Mutating a minibinder against a glutaredoxin

The target is a glutaredoxin from Pasteurellaceae.

Target sequence: MLVEIYGCLSCLYCVRAKQLAEKMAIELADFEFKFIDMIAEGISKQDLAVRVGKAVDTVPQIFLDDQAVGGCTEFQQLVKQKFDIEL

Starting binder sequence: SSMSEELQELIDELEETLEEEDPSTYKEVEKIFENFHDKVLKVNDNHPEEVKKEPEPDDMKYYFSKDQLERFERLERRAIERAREKEAQQ

The predicted pose of the binder on its target:
């Protein structure tokens, strides 16, 4: 299972999503995540819109096994519901 | 102190930490910023009446002014660029 988080270090909710994924990596077997820093990689919201299939207004943008989950709120709800993991 | 003053002091501290530590890798930059956000959350906990409990997209604008956010982006970009340059020389 692979989680990908697109965001930046200046965004609180990007960092919170990353912290939740780090906790998931500790508690779950066969779990990996990547934090893709859009500033470091030169990735724009327009670049992400191609993958999401619609306009991207906010960060973070989170994918679970290539499926768009949404932002930090949606990710926290999904992880709580499926794994009973929360910050 | 007001929340605005405490947050400004934290940004000043972040800048000083970046200058003093001069991190050599993205992971070191990341750690510095994560520690900064932990401090911001503690300031917000001390001022519950000034913090929105249901954040909107682009959540940093609820804690910081637009000018403070622009300063953040400059600090992040500069730190990342410096760390990448050091990594490329290794």
């Amino acid at each position: 299972m692979l989680v990908e988080i697109y965001g930046c270090l200046s965004c609180l909710y990007c960092v919170r999503a990353k912290q939740l994924a780090e906790k998931m990596a500790i508690e779950l077997a066969d779990f990996e995540f990547k934090f893709i820093d859009m500033i470091a990689e030169g990735i724009s919201k327009q670049d992400l819109a191609v993958r999401v299939g619609k306009a991207v207004d906010t960060v973070p943008q989170i994918f679970l096994d290539d499926q768009a989950v949404g932002g930090c709120t949606e990710f926290q709800q999904l992880v709580k519901q499926k794994f009973d993991i929360e910050l | 102190s007001s929340m605005s003053e405490e947050l400004q002091e934290l940004i000043d501290e972040l800048e000083e930490t970046l200058e003093e530590e001069d991190p050599s890798t993205y992971k070191e930059v990341e750690k510095i910023f994560e520690n900064f956000h932990d401090k911001v959350l503690k300031v917000n906990d001390n001022h519950p009446e000034e913090v929105k409990k249901e954040p909107e997209p682009d959540d940093m604008k609820y804690y910081f002014s637009k000018d403070q956010l622009e300063r953040f982006e400059r600090l992040e970009r500069r730190a990342i660029e410096r760390a990448r340059e050091k990594e490329a020389q290794q």

Every structure and outcome here comes from a computer model's view of the interface, not from measurement.

In the starting design, our first reference, binder H37 on helix 2 hydrogen-bonds to the backbone of target L9 and rests against L12 and V15. What does the mutation H37D do?

Prediction: It gives a far poorer predicted binder, with no reliable placement on the target. A negative charge is probably costly beside these nonpolar side chains.

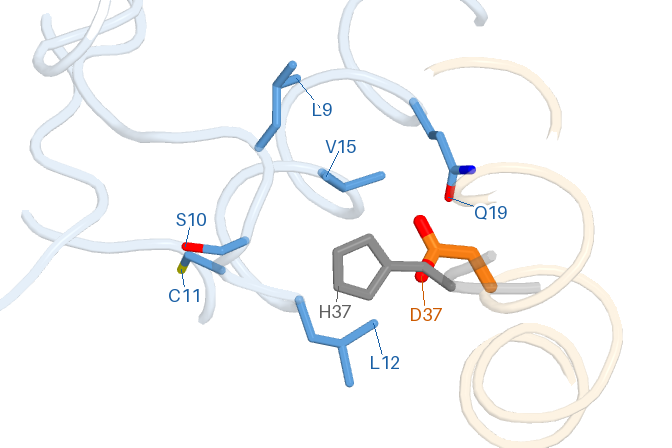
H37D laid onto the reference pose, with the old side chain gray, the new one orange and target residues, including L9, L12 and V15, blue. Dashes in these pictures mark polar contacts in a single prediction; the text goes by what most predictions agree on, which may be fewer bonds.

Binder Y26, also on helix 2, lies against target L9 and D37 and hydrogen-bonds to the latter. How does Y26F fare?

Prediction: The variant is a poorer predicted binder. The ring keeps both neighbours and adds target F35, but the hydrogen bond is gone, which suggests that the hydroxyl matters.

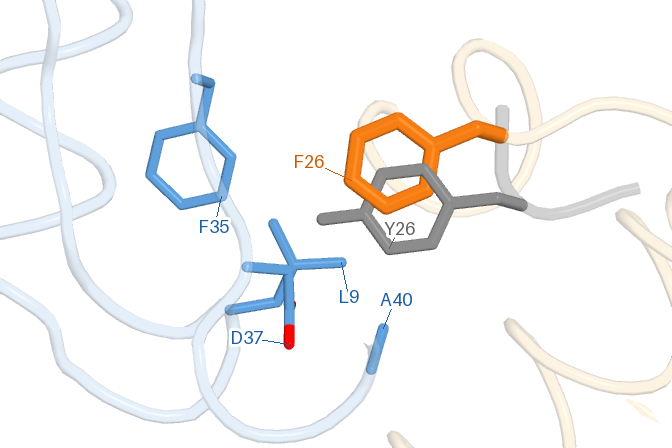
Y26F with target L9, F35, D37 and A40.

On helix 3, binder I80 sits against target I39 and A40. What follows from I80Q?

Prediction: A much poorer predicted binder results, and its position is uncertain. A polar amide seems ill suited to this hydrophobic patch.

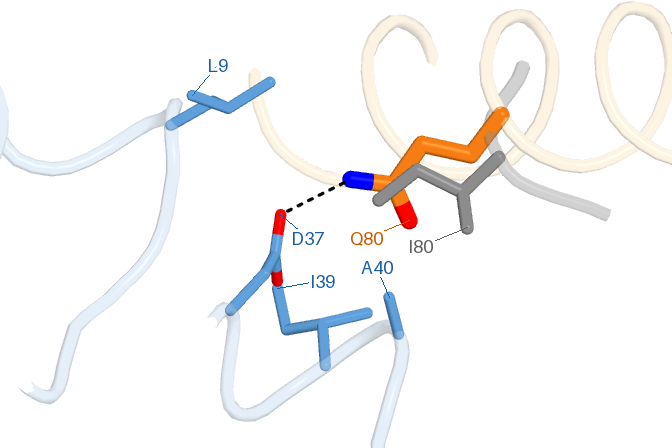
I80Q beside target I39 and A40.

Binder F72, in the same helix, contacts target S10. What about F72P?

Prediction: This is a far poorer predicted binder, without a dependable pose. Proline lacks a backbone amide hydrogen and may distort the helix.

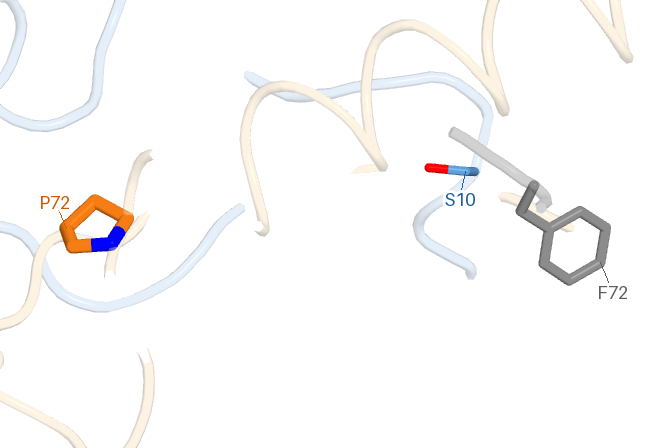
F72P laid onto the reference pose near target S10.

Return to binder H37, with its bond to the target's L9 backbone. What happens with H37N?

Prediction: It is about as good a predicted binder as the reference, which stays. Asparagine keeps the bond and the contacts with target L12 and V15, so a neutral amide can apparently stand in for the ring.

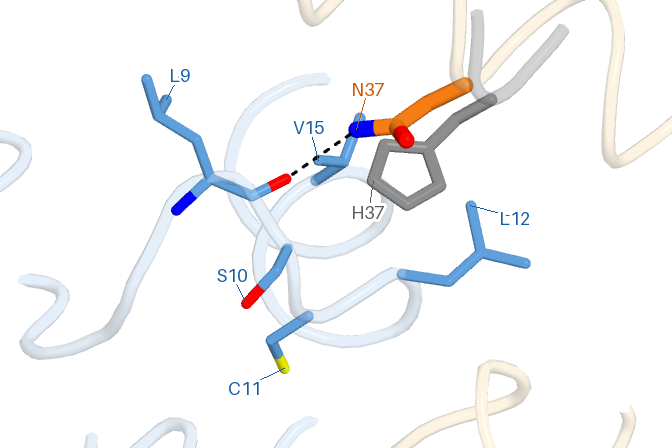
H37N among target L9, L12 and V15.

Binder E76 on helix 3 touches target C8, L9, S10 and I39. It hydrogen-bonds to the L9 and S10 backbone and the S10 side chain, while lying near the like charge of target D37. How does E76T compare?

Prediction: Threonine makes a much poorer predicted binder that cannot be placed with confidence. It is probably too short to reproduce glutamate's bonds.

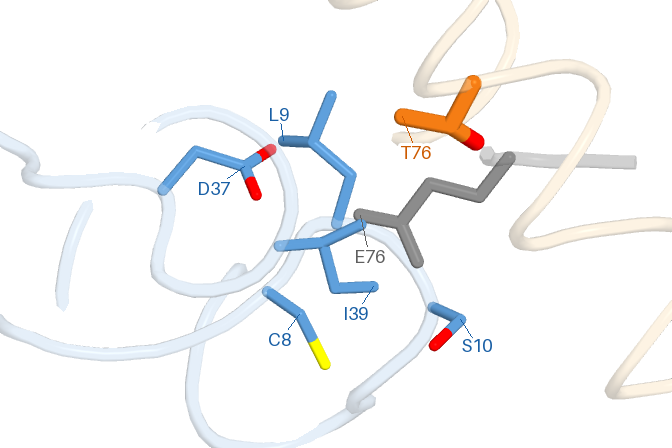
E76T with target C8, L9, S10, D37 and I39.

And if that glutamate, bonded to target L9 and S10, undergoes E76Y?

Prediction: The design is a poorer predicted binder. Tyrosine bonds to the target's L9 backbone and to D37, but the bonds to S10 disappear, a likely source of the cost.

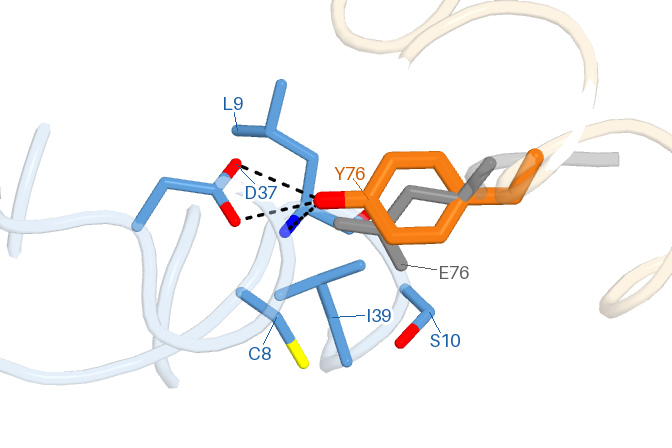
E76Y beside target L9, S10 and D37.

Binder P57, in a loop, only grazes target T58. Does P57E change anything?

Prediction: It is neither a better nor a poorer predicted binder, and is not kept. The glutamate just brushes target Y13, so neither side chain appears to contribute much.

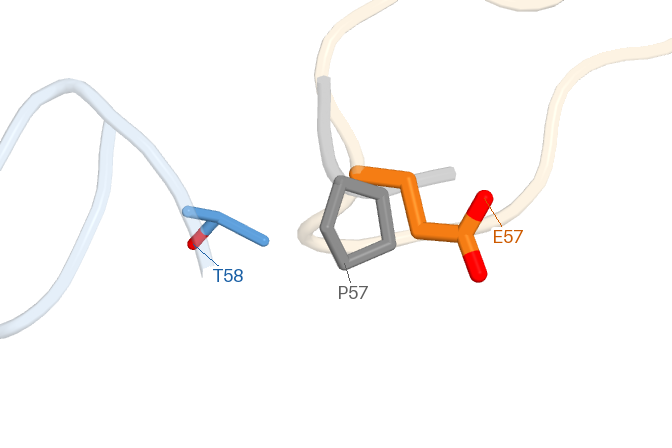
P57E near target T58.

What if E76F puts phenylalanine where the binder's glutamate bonds to target L9 and S10?

Prediction: We get a poorer predicted binder, with no trustworthy pose. The ring cannot make glutamate's hydrogen bonds, which plausibly explains the drop.

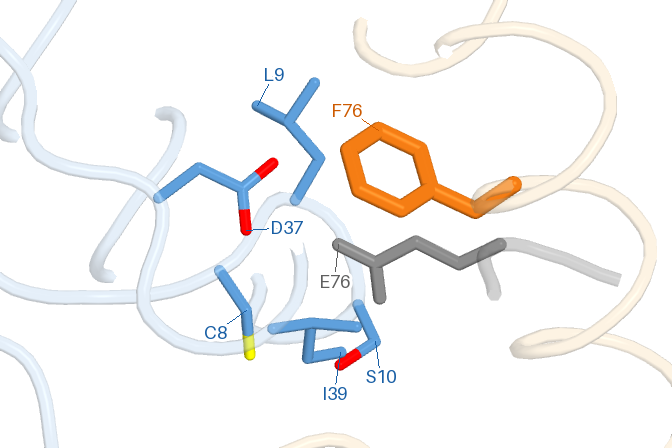
E76F with target L9, S10 and I39.

Consider binder F72 again, lying against target S10. Where does F72M lead?

Prediction: It leads to a far better predicted binder, which becomes the reference. Methionine still touches target S10, binder F33 now does too, and binder Y63 leaves target L12. A flexible side chain may let the helices settle more comfortably, though these contacts hardly explain so large a gain.

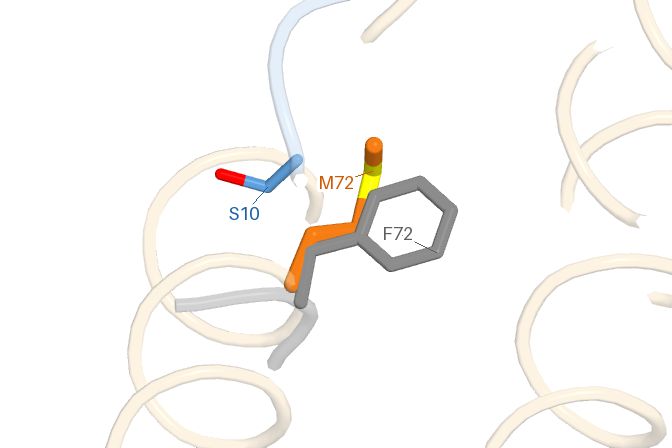
F72M beside target S10.

Binder V29 on helix 2 makes only glancing contact with target L9. What does the extra carbon of V29L bring?

Prediction: The result is a much poorer predicted binder whose placement is unresolved. Leucine might crowd its neighbours, but there are no reliable contacts to show this.

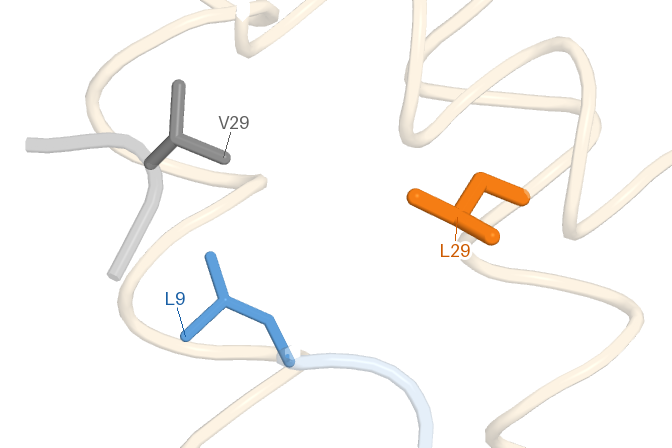
V29L laid onto the reference pose near target L9.

Binder E73 on helix 3 skims target S10 and I39. How does E73W turn out?

Prediction: Tryptophan yields a poorer predicted binder. It settles against target I39, and the backbone of binder M72 gains a bond to target S10, so the contacts leave the loss unexplained.

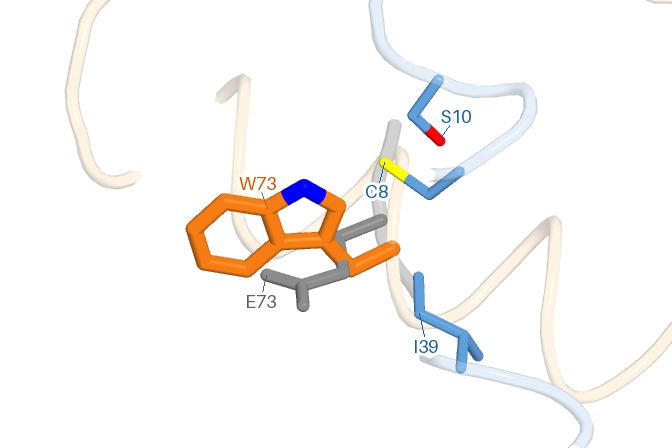
E73W with target C8, S10 and I39.

Binder H37 now touches target S10, L12 and V15 while bonding to the L9 backbone. What should we expect of H37R?

Prediction: It is a far poorer predicted binder. Arginine keeps the bond and contacts target L9 and V15, but gives up S10 and L12. As with aspartate, charge may be unwelcome here.

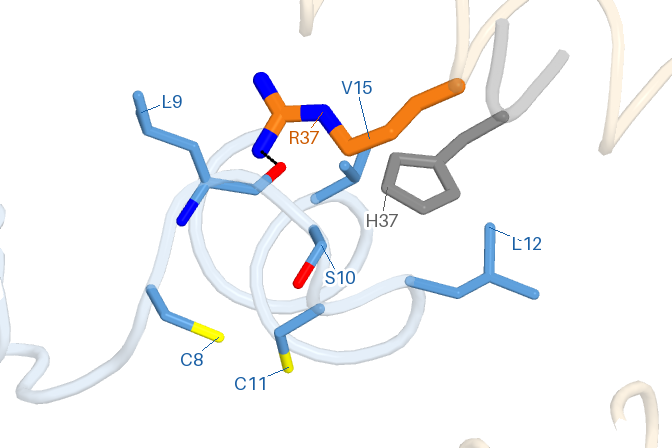
H37R among target L9, S10, L12 and V15.

What of H37Y, replacing the same histidine beside target S10, L12 and V15 with a neutral ring?

Prediction: This too is a far poorer predicted binder. Tyrosine bonds to the backbone of target L9 and S10 and touches C11, L12 and V15, contacts that offer no clear reason for the fall.

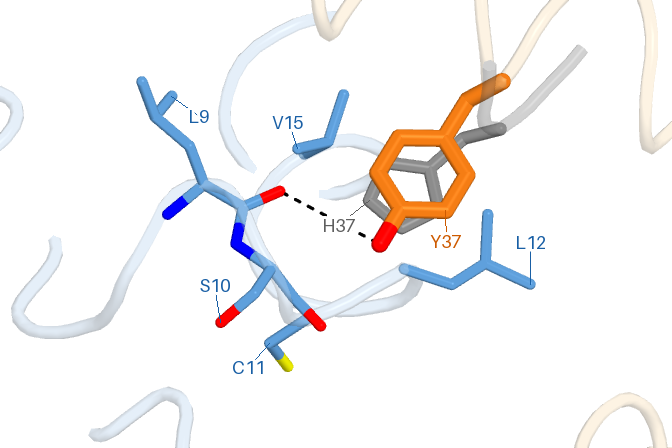
H37Y with target L9, S10, C11, L12 and V15.

Binder N44 on helix 2 has no consistent contact with the target. Does N44I matter?

Prediction: This round gives a better predicted binder, and N44I joins F72M in the reference. Isoleucine only brushes target L12. Elsewhere, binder D58 gains hydrogen bonds to target T73 and binder M60 meets target Y13, while binder M72 leaves target S10. The benefit may be indirect, through the seating of the binder's loop.

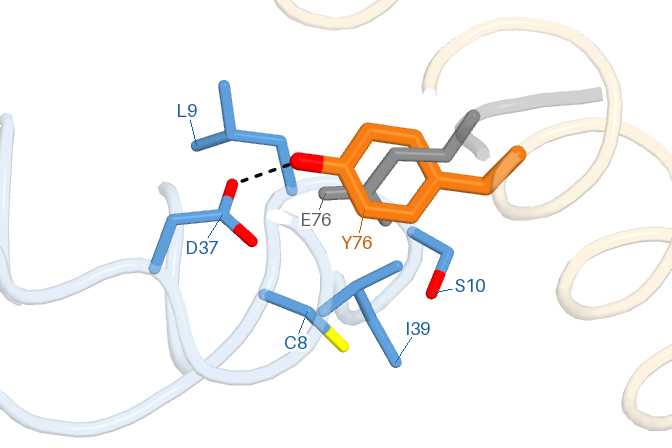
N44I near target L12.



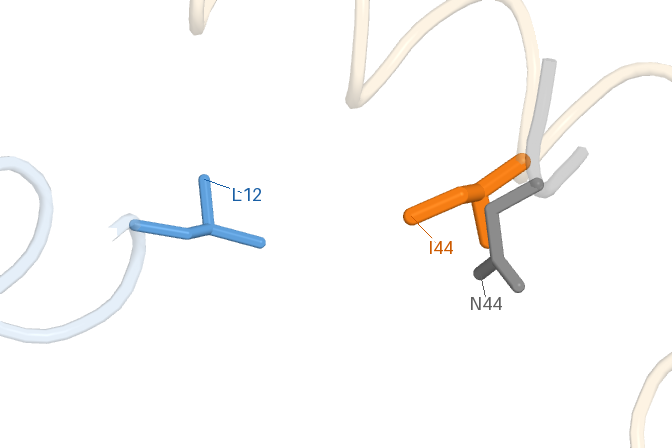

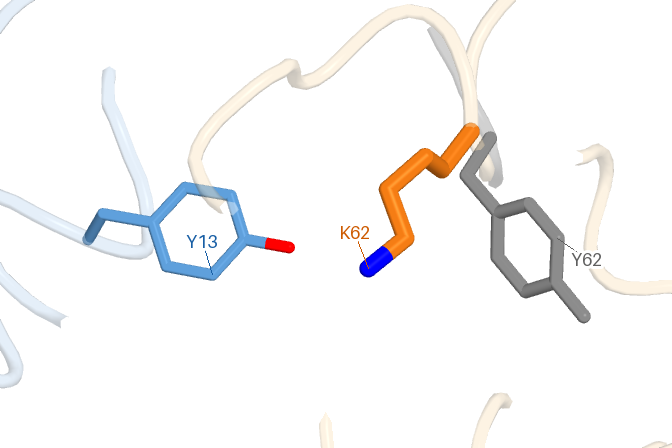



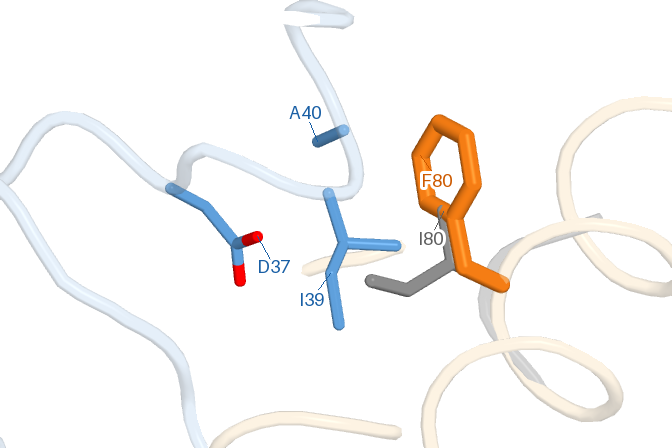

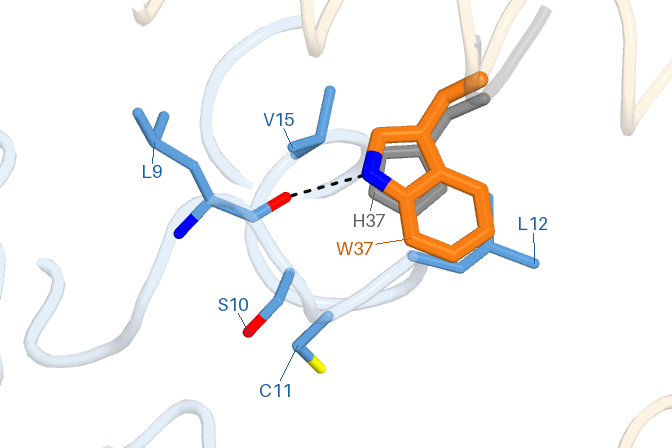

SSMSEELQELIDELEETLEEEDPSTYKEVEKIFENFHDKVLKVIDNHPEEVKKEPEPDDMKKYFSKDQLERMERLERRAIERAREKEAQQ

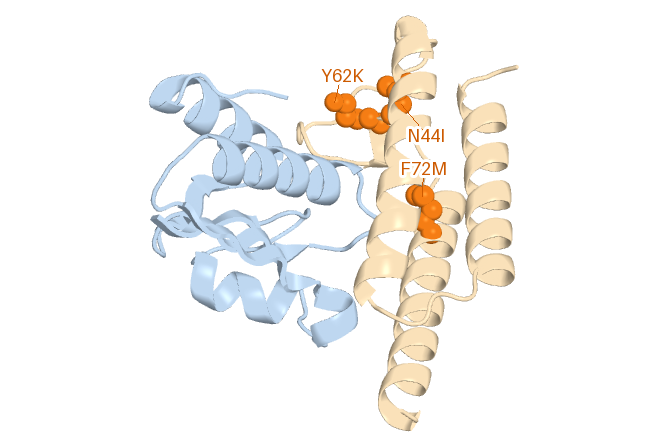